Swapping antibody residues against a bacterial carrier domain

The target is a carrier domain-containing protein from bacteria: MIFEKLLTVFREVFLDEDLQIDGSTTAQDIPGWDSFVHVTLMVKVEETFGVQFDDDEIGGLADVGELQQLIAGKLG

The starting antibody Fv, numbered sequentially along each chain: VH: QVQLVQSGAEVKKPGASVKVSCKASGYTFTDFAIHWVRQAPGQGLEWIGKIYPDSGKAHFNQKFEDRATLTVDRSTSTVYMELSSLRSEDTAVYYCAKPYGWGFAYWGQGTTVTVSS VL: DIQMTQSPSSLSASVGDRVTITCRTSGNIGRQLAWYQQKPGKAPKLLIYNADSLADAVPSRFSGSGSGTDYTLTISSLQPEDFATYYCQHSYNRLATFGGGTKVEIK

Co-folded model of the target and the binder:
Amino acid sequence: MIFEKLLTVFREVFLDEDLQIDGSTTAQDIPGWDSFVHVTLMVKVEETFGVQFDDDEIGGLADVGELQQLIAGKLG
Amino acid sequence: QVQLVQSGAEVKKPGASVKVSCKASGYTFTDFAIHWVRQAPGQGLEWIGKIYPDSGKAHFNQKFEDRATLTVDRSTSTVYMELSSLRSEDTAVYYCAKPYGWGFAYWGQGTTVTVSS
Amino acid sequence: DIQMTQSPSSLSASVGDRVTITCRTSGNIGRQLAWYQQKPGKAPKLLIYNADSLADAVPSRFSGSGSGTDYTLTISSLQPEDFATYYCQHSYNRLATFGGGTKVEIK
Repeated sequence: MIFEKLLTVFREVFLDEDLQIDGSTTAQDIPGWDSFVHVTLMVKVEETFGVQFDDDEIGGLADVGELQQLIAGKLG
Repeated sequence: QVQLVQSGAEVKKPGASVKVSCKASGYTFTDFAIHWVRQAPGQGLEWIGKIYPDSGKAHFNQKFEDRATLTVDRSTSTVYMELSSLRSEDTAVYYCAKPYGWGFAYWGQGTTVTVSS
Repeated sequence: DIQMTQSPSSLSASVGDRVTITCRTSGNIGRQLAWYQQKPGKAPKLLIYNADSLADAVPSRFSGSGSGTDYTLTISSLQPEDFATYYCQHSYNRLATFGGGTKVEIK
């Protein structure tokens, strides 16, 4: 159920209830995904899943698929 | 339980192509990439590439970009790796793998591909 | 592409020894690093993911550490079943690369 919750988080952060994402989605694919919004997005993900990311983890993500596998690894 | 089951051994001549399948079960197939790794006899592990099953998009080790193709059949939860223009040095065991965090926790049983005249 | 240098390429050790294997990268990989054990004829077994997280059912004598460009696998007290080849692997920027491997042999 990670993807379903993650999609909800993206839609809330980007204020677009019709937003679609997949594992290959990058910051360039979503208008408004700058460095400030990225931090906001990561905080919301941490809250939603009950996980914590460090700076290296946040800065190293290339796409949604990497974020999803990072979350799965944290949930253990 | 997560399981990756690969197709059987292949014997090929130089210049041919090989297509290896990897059927996934025990998790939501479209949620995670499938990676491909090979190992030639007596050699180390070599990453070939990965595919995202939800989009079909793939990323490759530069060494293989010209010869490797990754595809997916979502209806059977199966990924395919095709390597063309085979050479004797492509003789190896080929593995598919699924990530868990930044690591490959689940591996297929391996598929031996032998390229010989 | 990020280069990986794993060292040593082989070592000889006795049961009970502390063993340290290192992996260095040509650029910061954000702790997107794993360690594997492999025995002949078998698929690799994940030991450590996320640089320092112990995988399921892996004995606590295995530990990972490091950040940036320098990473270490430590076996605190080598056991007879630990004689194998070990690999590091990064997953940086949608790509992946394995280190050259370290063969751990009985002294």

Every structure and outcome here is a computed prediction, and nothing has been measured.

Round 1. Consider heavy-chain W102F, which is predicted to improve binding. The tryptophan in CDR-H3 rests against target L61, E66, Q69 and L70. Phenylalanine keeps L61, E66 and L70, while light-chain Y92 gains a contact with target G60. A smaller, wholly nonpolar ring may simply fit better beside these leucines. The swap is carried forward.

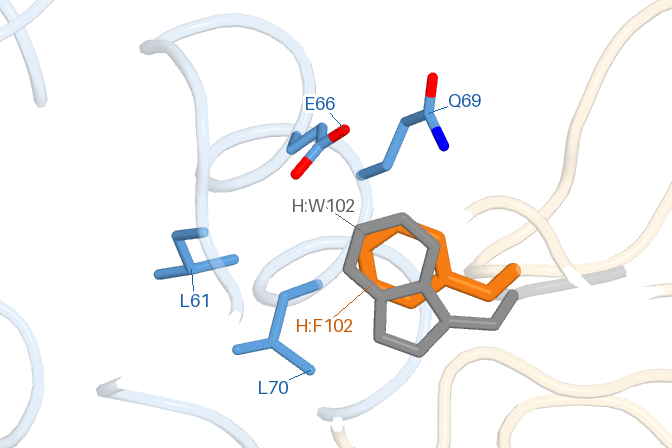
Heavy-chain W102F beside target L61, E66, Q69 and L70, with the old side chain gray, the new one orange and target residues blue. Only one of the repeated predictions is pictured each time, with dashes for its possible hydrogen bonds; the text goes by what most predictions agree on, which may be fewer bonds.

Round 2. With light-chain Y49R, predicted binding improves over the best design so far. This framework position trades a contact with target G73 for one with G76, the target's last residue. The heavy chain also resettles: D31 meets target F3, F32 moves from target A72 to Q68, Y100 picks up A72, and Y52 loses its packing against target D63 and G65. Arginine shows no salt bridge, so the gain may come from this wider adjustment. The swap stays.

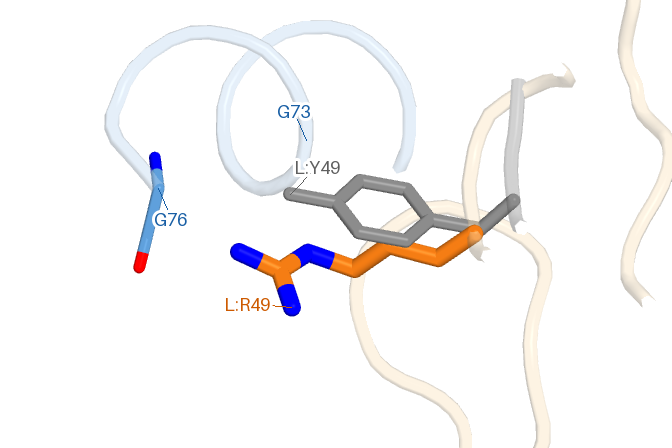
Light-chain Y49R near target G73 and G76.

Round 3. Heavy-chain T28F/light-chain G30Y: predicted binding holds about steady. In CDR-H1, the new phenylalanine grazes target M1, where threonine had no lasting contact. In CDR-L1, glycine only brushed target D56 and E57, whereas tyrosine lies against E57, G59 and G60. Light-chain R31 gains a contact with target D56 but loses its salt bridge to target D54, and light-chain N28 loses its hydrogen bond to D56. Gains and losses may cancel, and neither swap is kept.

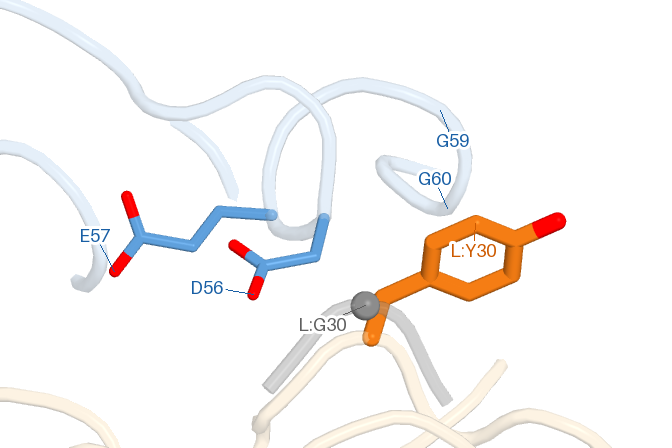
Light-chain G30Y with target D56, E57, G59 and G60.

Round 4. Consider light-chain R31L, which is predicted to weaken binding sharply. The CDR-L1 arginine forms salt bridges with target D54 and E57. Leucine still touches E57 but has no charge to offer, suggesting that this acidic patch needs a positive partner more than a greasy one. Arginine stays.

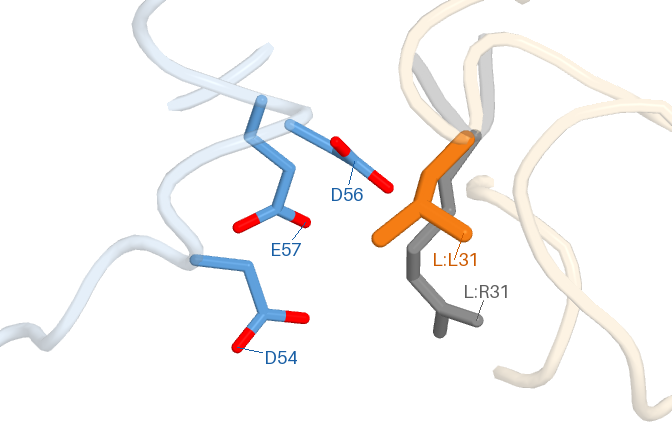
Light-chain R31L facing target D54, D56 and E57.

Round 5. For light-chain Y92R, predicted binding is about the same as in the best design so far. Arginine takes over the CDR-L3 tyrosine's contact with target G60 and adds a hydrogen bond to the backbone of G59. An exposed hydrogen bond competes with water, which may be why it brings no clear gain. The swap is dropped.

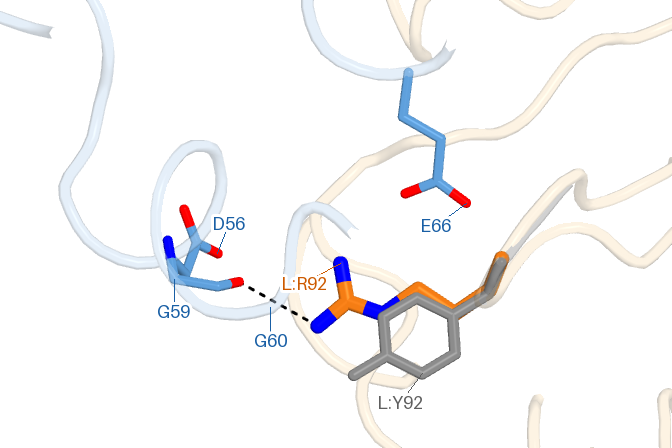
Light-chain Y92R near target D56, G59, G60 and E66.

Round 6. Heavy-chain Y100G: predicted binding hardly changes. The CDR-H3 tyrosine lies against target A72 and G76, hydrogen-bonds to the A72 backbone and uses its own backbone to bond to Q69. Glycine merely skims Q69. The contacts do not explain why losing so much costs so little. With no gain, tyrosine remains.

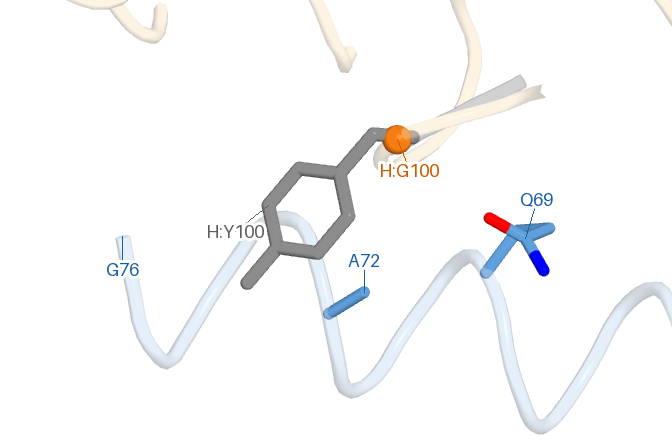
Heavy-chain Y100G beside target Q69, A72 and G76.

Round 7. Consider light-chain Q32N, which is expected to worsen binding. The CDR-L1 glutamine hydrogen-bonds to target E66. Asparagine has the same amide on a shorter stalk and holds no steady contact, probably because it cannot reach. Its neighbors suffer too: light-chain N28 loses its bond to target D56, and light-chain R31 its salt bridge to target D54. Glutamine is retained.

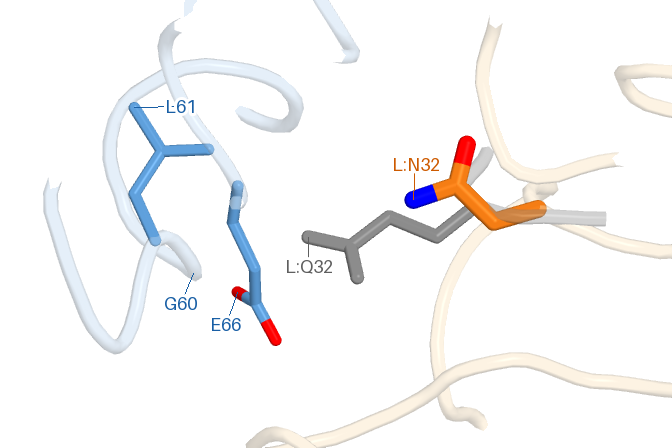
Light-chain Q32N near target G60, L61 and E66.

Round 8. With heavy-chain Y52T, predicted binding falls far below that of the best design so far. The CDR-H2 tyrosine lies across target G23 and S24 and hydrogen-bonds to D63, linking separate loops. Threonine touches only S24. It has a hydroxyl too, but apparently lacks the length and flat surface to span the site. The swap is discarded.

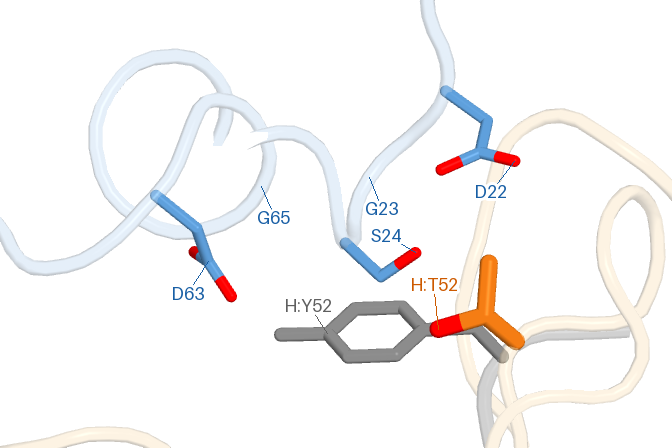
Heavy-chain Y52T with target D22, G23, S24, D63 and G65.

Round 9. Heavy-chain G101E/light-chain Y92A: predicted binding deteriorates severely. Before, the CDR-H3 glycine's backbone bonds to target Q69, and the tyrosine rests on target G60. Afterward, the antibody cannot be placed reliably at all. Glutamate may crowd the target helix and bring unwelcome charge, but losing the tyrosine could matter too. Neither swap is kept.

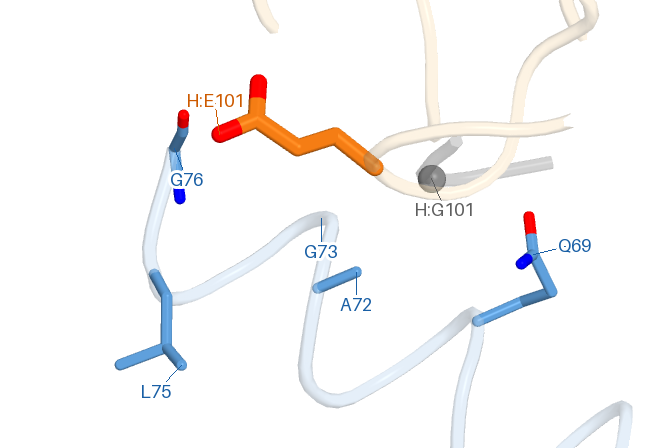
Heavy-chain G101E, laid onto the earlier design's pose, with target Q69, A72, G73, L75 and G76.

Round 10. Consider heavy-chain S55T/light-chain R94L, which together are predicted to weaken binding. The CDR-H2 serine hydrogen-bonds to target S24, while threonine only brushes D22 and S24. In CDR-L3, leucine preserves arginine's contacts with target A62 and D63 and its backbone bond to E66. The lost serine bond is a plausible cause, though the pair also removes a positive charge near D63. Both swaps are set aside.

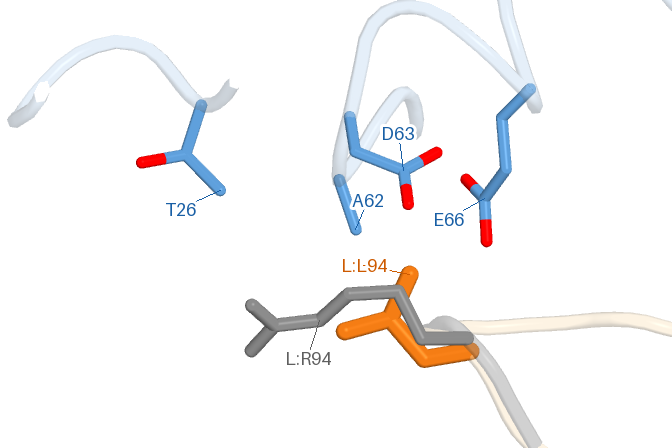
Light-chain R94L near target T26, A62, D63 and E66.

Round 11. For heavy-chain D54E/Y100W, predicted binding improves on the best design so far. In CDR-H2, aspartate sits uncomfortably close to the like charge of target D22. Glutamate keeps the contact without that close approach. Tryptophan preserves tyrosine's hydrogen bonds to target Q69 and A72, reaches I2, and now bonds to the G76 backbone. Less repulsion, extra hydrophobic contact or both could explain the gain. The pair is carried forward.

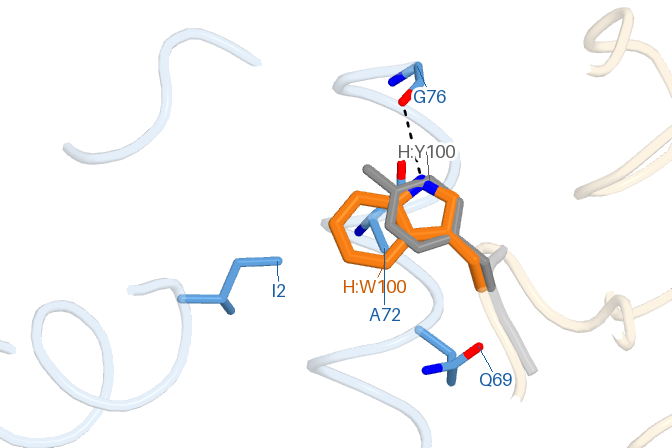
Heavy-chain Y100W with target I2, Q69, A72 and G76.

Round 12. Heavy-chain Y52K: predicted binding weakens. Lysine might seem a natural partner for target D63, but the antibody adopts a different pose. Tyrosine's contacts with target G23, S24 and D63 give way to lysine touching E47 and hydrogen-bonding to T48. This suggests that the ring helps hold the original arrangement, and tyrosine stays.

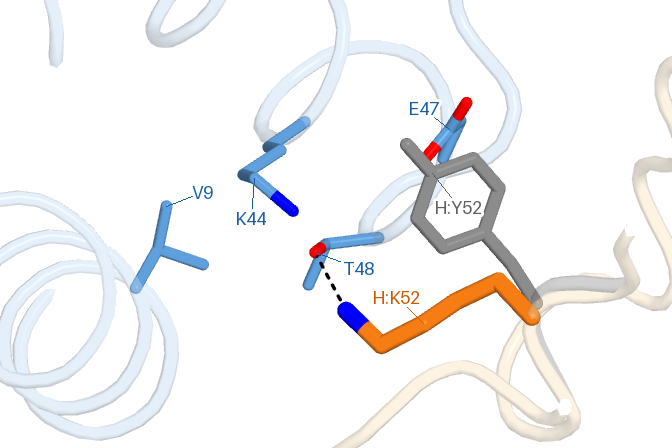
Heavy-chain Y52K, with the old binder laid onto the new pose, near target V9, K44, E47 and T48.

Round 13. Consider light-chain Y92W, which is predicted to leave binding much as it is. Tryptophan rests on target G60 just as tyrosine does. The larger ring finds no new partner, so its extra surface seems to go unused. It is not adopted.

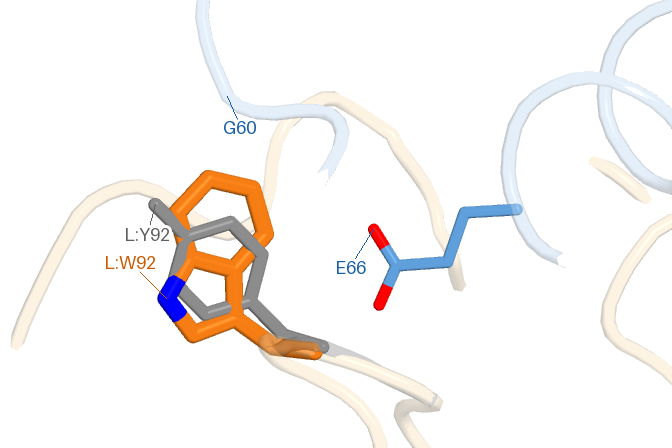
Light-chain Y92W beside target G60 and E66.

Round 14. With light-chain R94T, predicted binding stays level with the best design so far. Threonine gives up the contacts with target A62 and D63 but keeps the backbone bond to E66. The arginine side chain therefore looks dispensable. That points toward heavy-chain S55T as the trouble in round 10, although leucine here was never tried alone. Arginine remains.

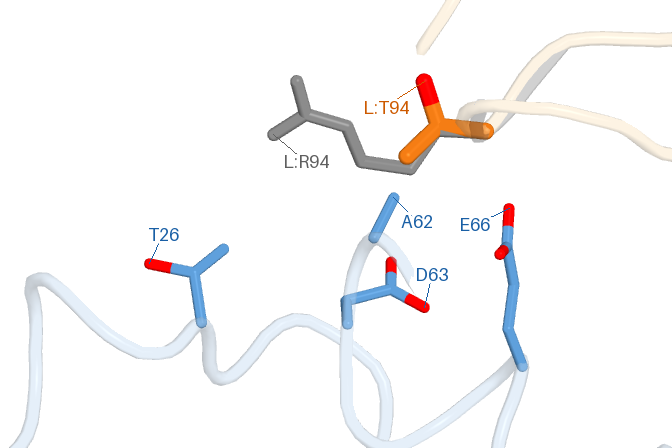
Light-chain R94T near target T26, A62, D63 and E66.

Round 15. Heavy-chain P99L/G101I: predicted binding drops steeply. Both original CDR-H3 residues meet target Q69, proline by packing and glycine through a backbone hydrogen bond. With the replacements, no dependable pose emerges. Added bulk could distort the loop or push it off the helix, and either swap might be responsible. Both are dropped.

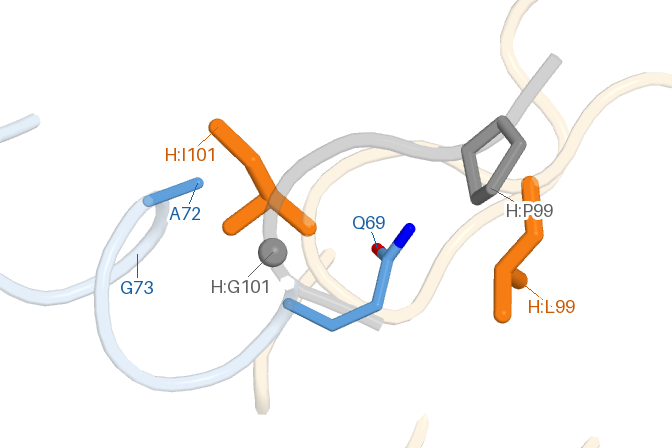
Heavy-chain P99L/G101I by target Q69, A72 and G73.

Round 16. Consider light-chain Y92F, which is expected to make little difference to binding. Phenylalanine keeps the contact with target G60, so tyrosine's hydroxyl appears unnecessary. Along with arginine and tryptophan, this suggests that several large side chains can cover the glycine about equally well. Tyrosine stays.

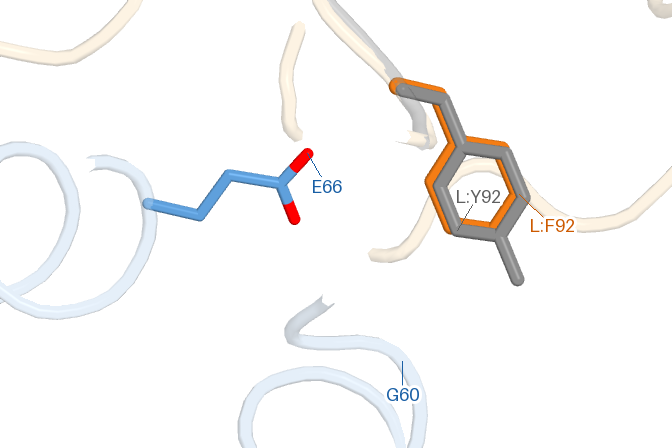
Light-chain Y92F beside target G60 and E66.

Round 17. For heavy-chain Y52I/P99T, predicted binding is much poorer than in the best design so far. Isoleucine touches target G23 but loses S24 and the hydrogen bond to D63. Threonine replaces proline's packing against target Q69 with a hydrogen bond, and light-chain Q32 gains one to the target G60 backbone. Losing tyrosine is a likely cause given rounds 8 and 12, but the proline may count as well. Neither swap is kept.

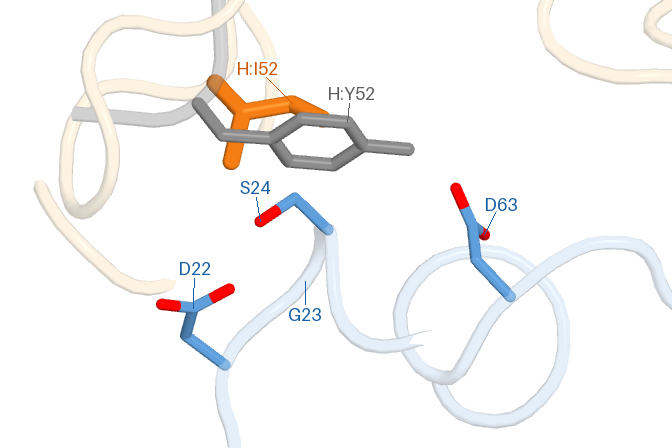
Heavy-chain Y52I with target D22, G23, S24 and D63.

Round 18. Heavy-chain Y52N/F102Y: predicted binding deteriorates greatly. Before the swaps, Y52 spans target G23, S24 and D63, while F102 nestles against target E66, Q69 and L70. Afterward, there is no trustworthy pose to inspect. Asparagine removes the CDR-H2 ring, and the new tyrosine may push a hydroxyl into a snug, partly nonpolar spot. Their effects cannot be separated, and both are discarded.

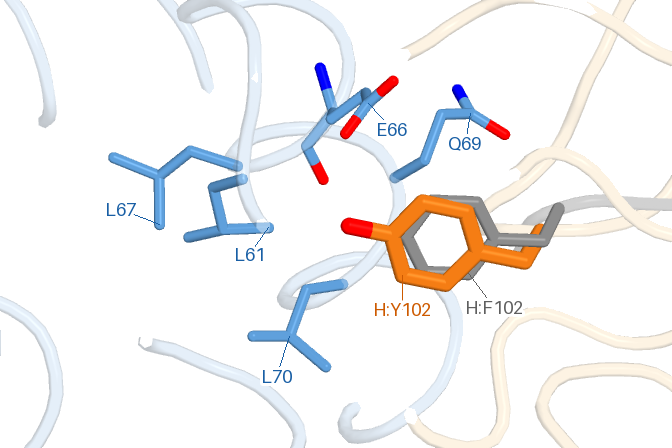
Heavy-chain F102Y, laid onto the earlier design's pose, with target L61, E66, L67, Q69 and L70.

The best design overall comes from round 11 and carries heavy-chain D54E/Y100W/W102F and light-chain Y49R. It is predicted to bind far better than the start, with a confidently modelled interface.

Its sequence: VH: QVQLVQSGAEVKKPGASVKVSCKASGYTFTDFAIHWVRQAPGQGLEWIGKIYPESGKAHFNQKFEDRATLTVDRSTSTVYMELSSLRSEDTAVYYCAKPWGFGFAYWGQGTTVTVSS VL: DIQMTQSPSSLSASVGDRVTITCRTSGNIGRQLAWYQQKPGKAPKLLIRNADSLADAVPSRFSGSGSGTDYTLTISSLQPEDFATYYCQHSYNRLATFGGGTKVEIK

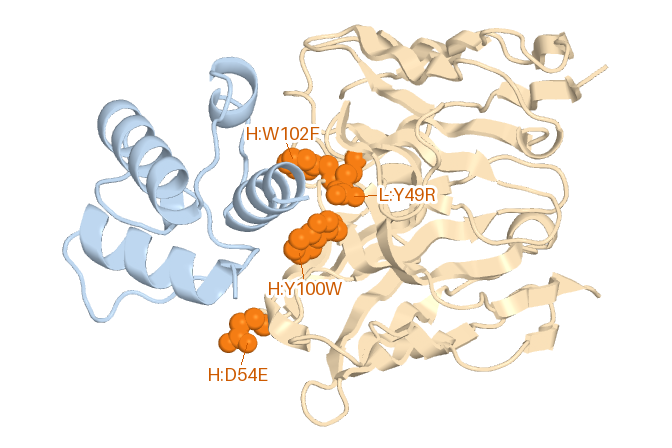
The whole final complex, with the target pale blue, the binder pale orange and side chains that differ from the start as orange spheres.

So what does this target want? Against its helix from E66 to G73, the predictions favor a CDR-H3 with phenylalanine at heavy-chain 102 and an intact P99 and G101, though those two were only changed alongside other swaps. On either side, they favor heavy-chain Y52 linking target G23 and S24 to D63, and positively charged light-chain R31 facing the acidic patch around target E57. Light-chain Q32 supplies an amide long enough to reach target E66, and heavy-chain S55 probably helps through its bond to target S24.

At the edges, the predictions prefer arginine to tyrosine at light-chain 49, and favor heavy-chain E54 and W100 as a pair. Light-chain 92 accepts several large side chains, while light-chain 94 seems to work mainly through its backbone. The moves to avoid are replacing heavy-chain Y52, removing the charge of light-chain R31, shortening light-chain Q32 and, probably, adding bulk at heavy-chain G101.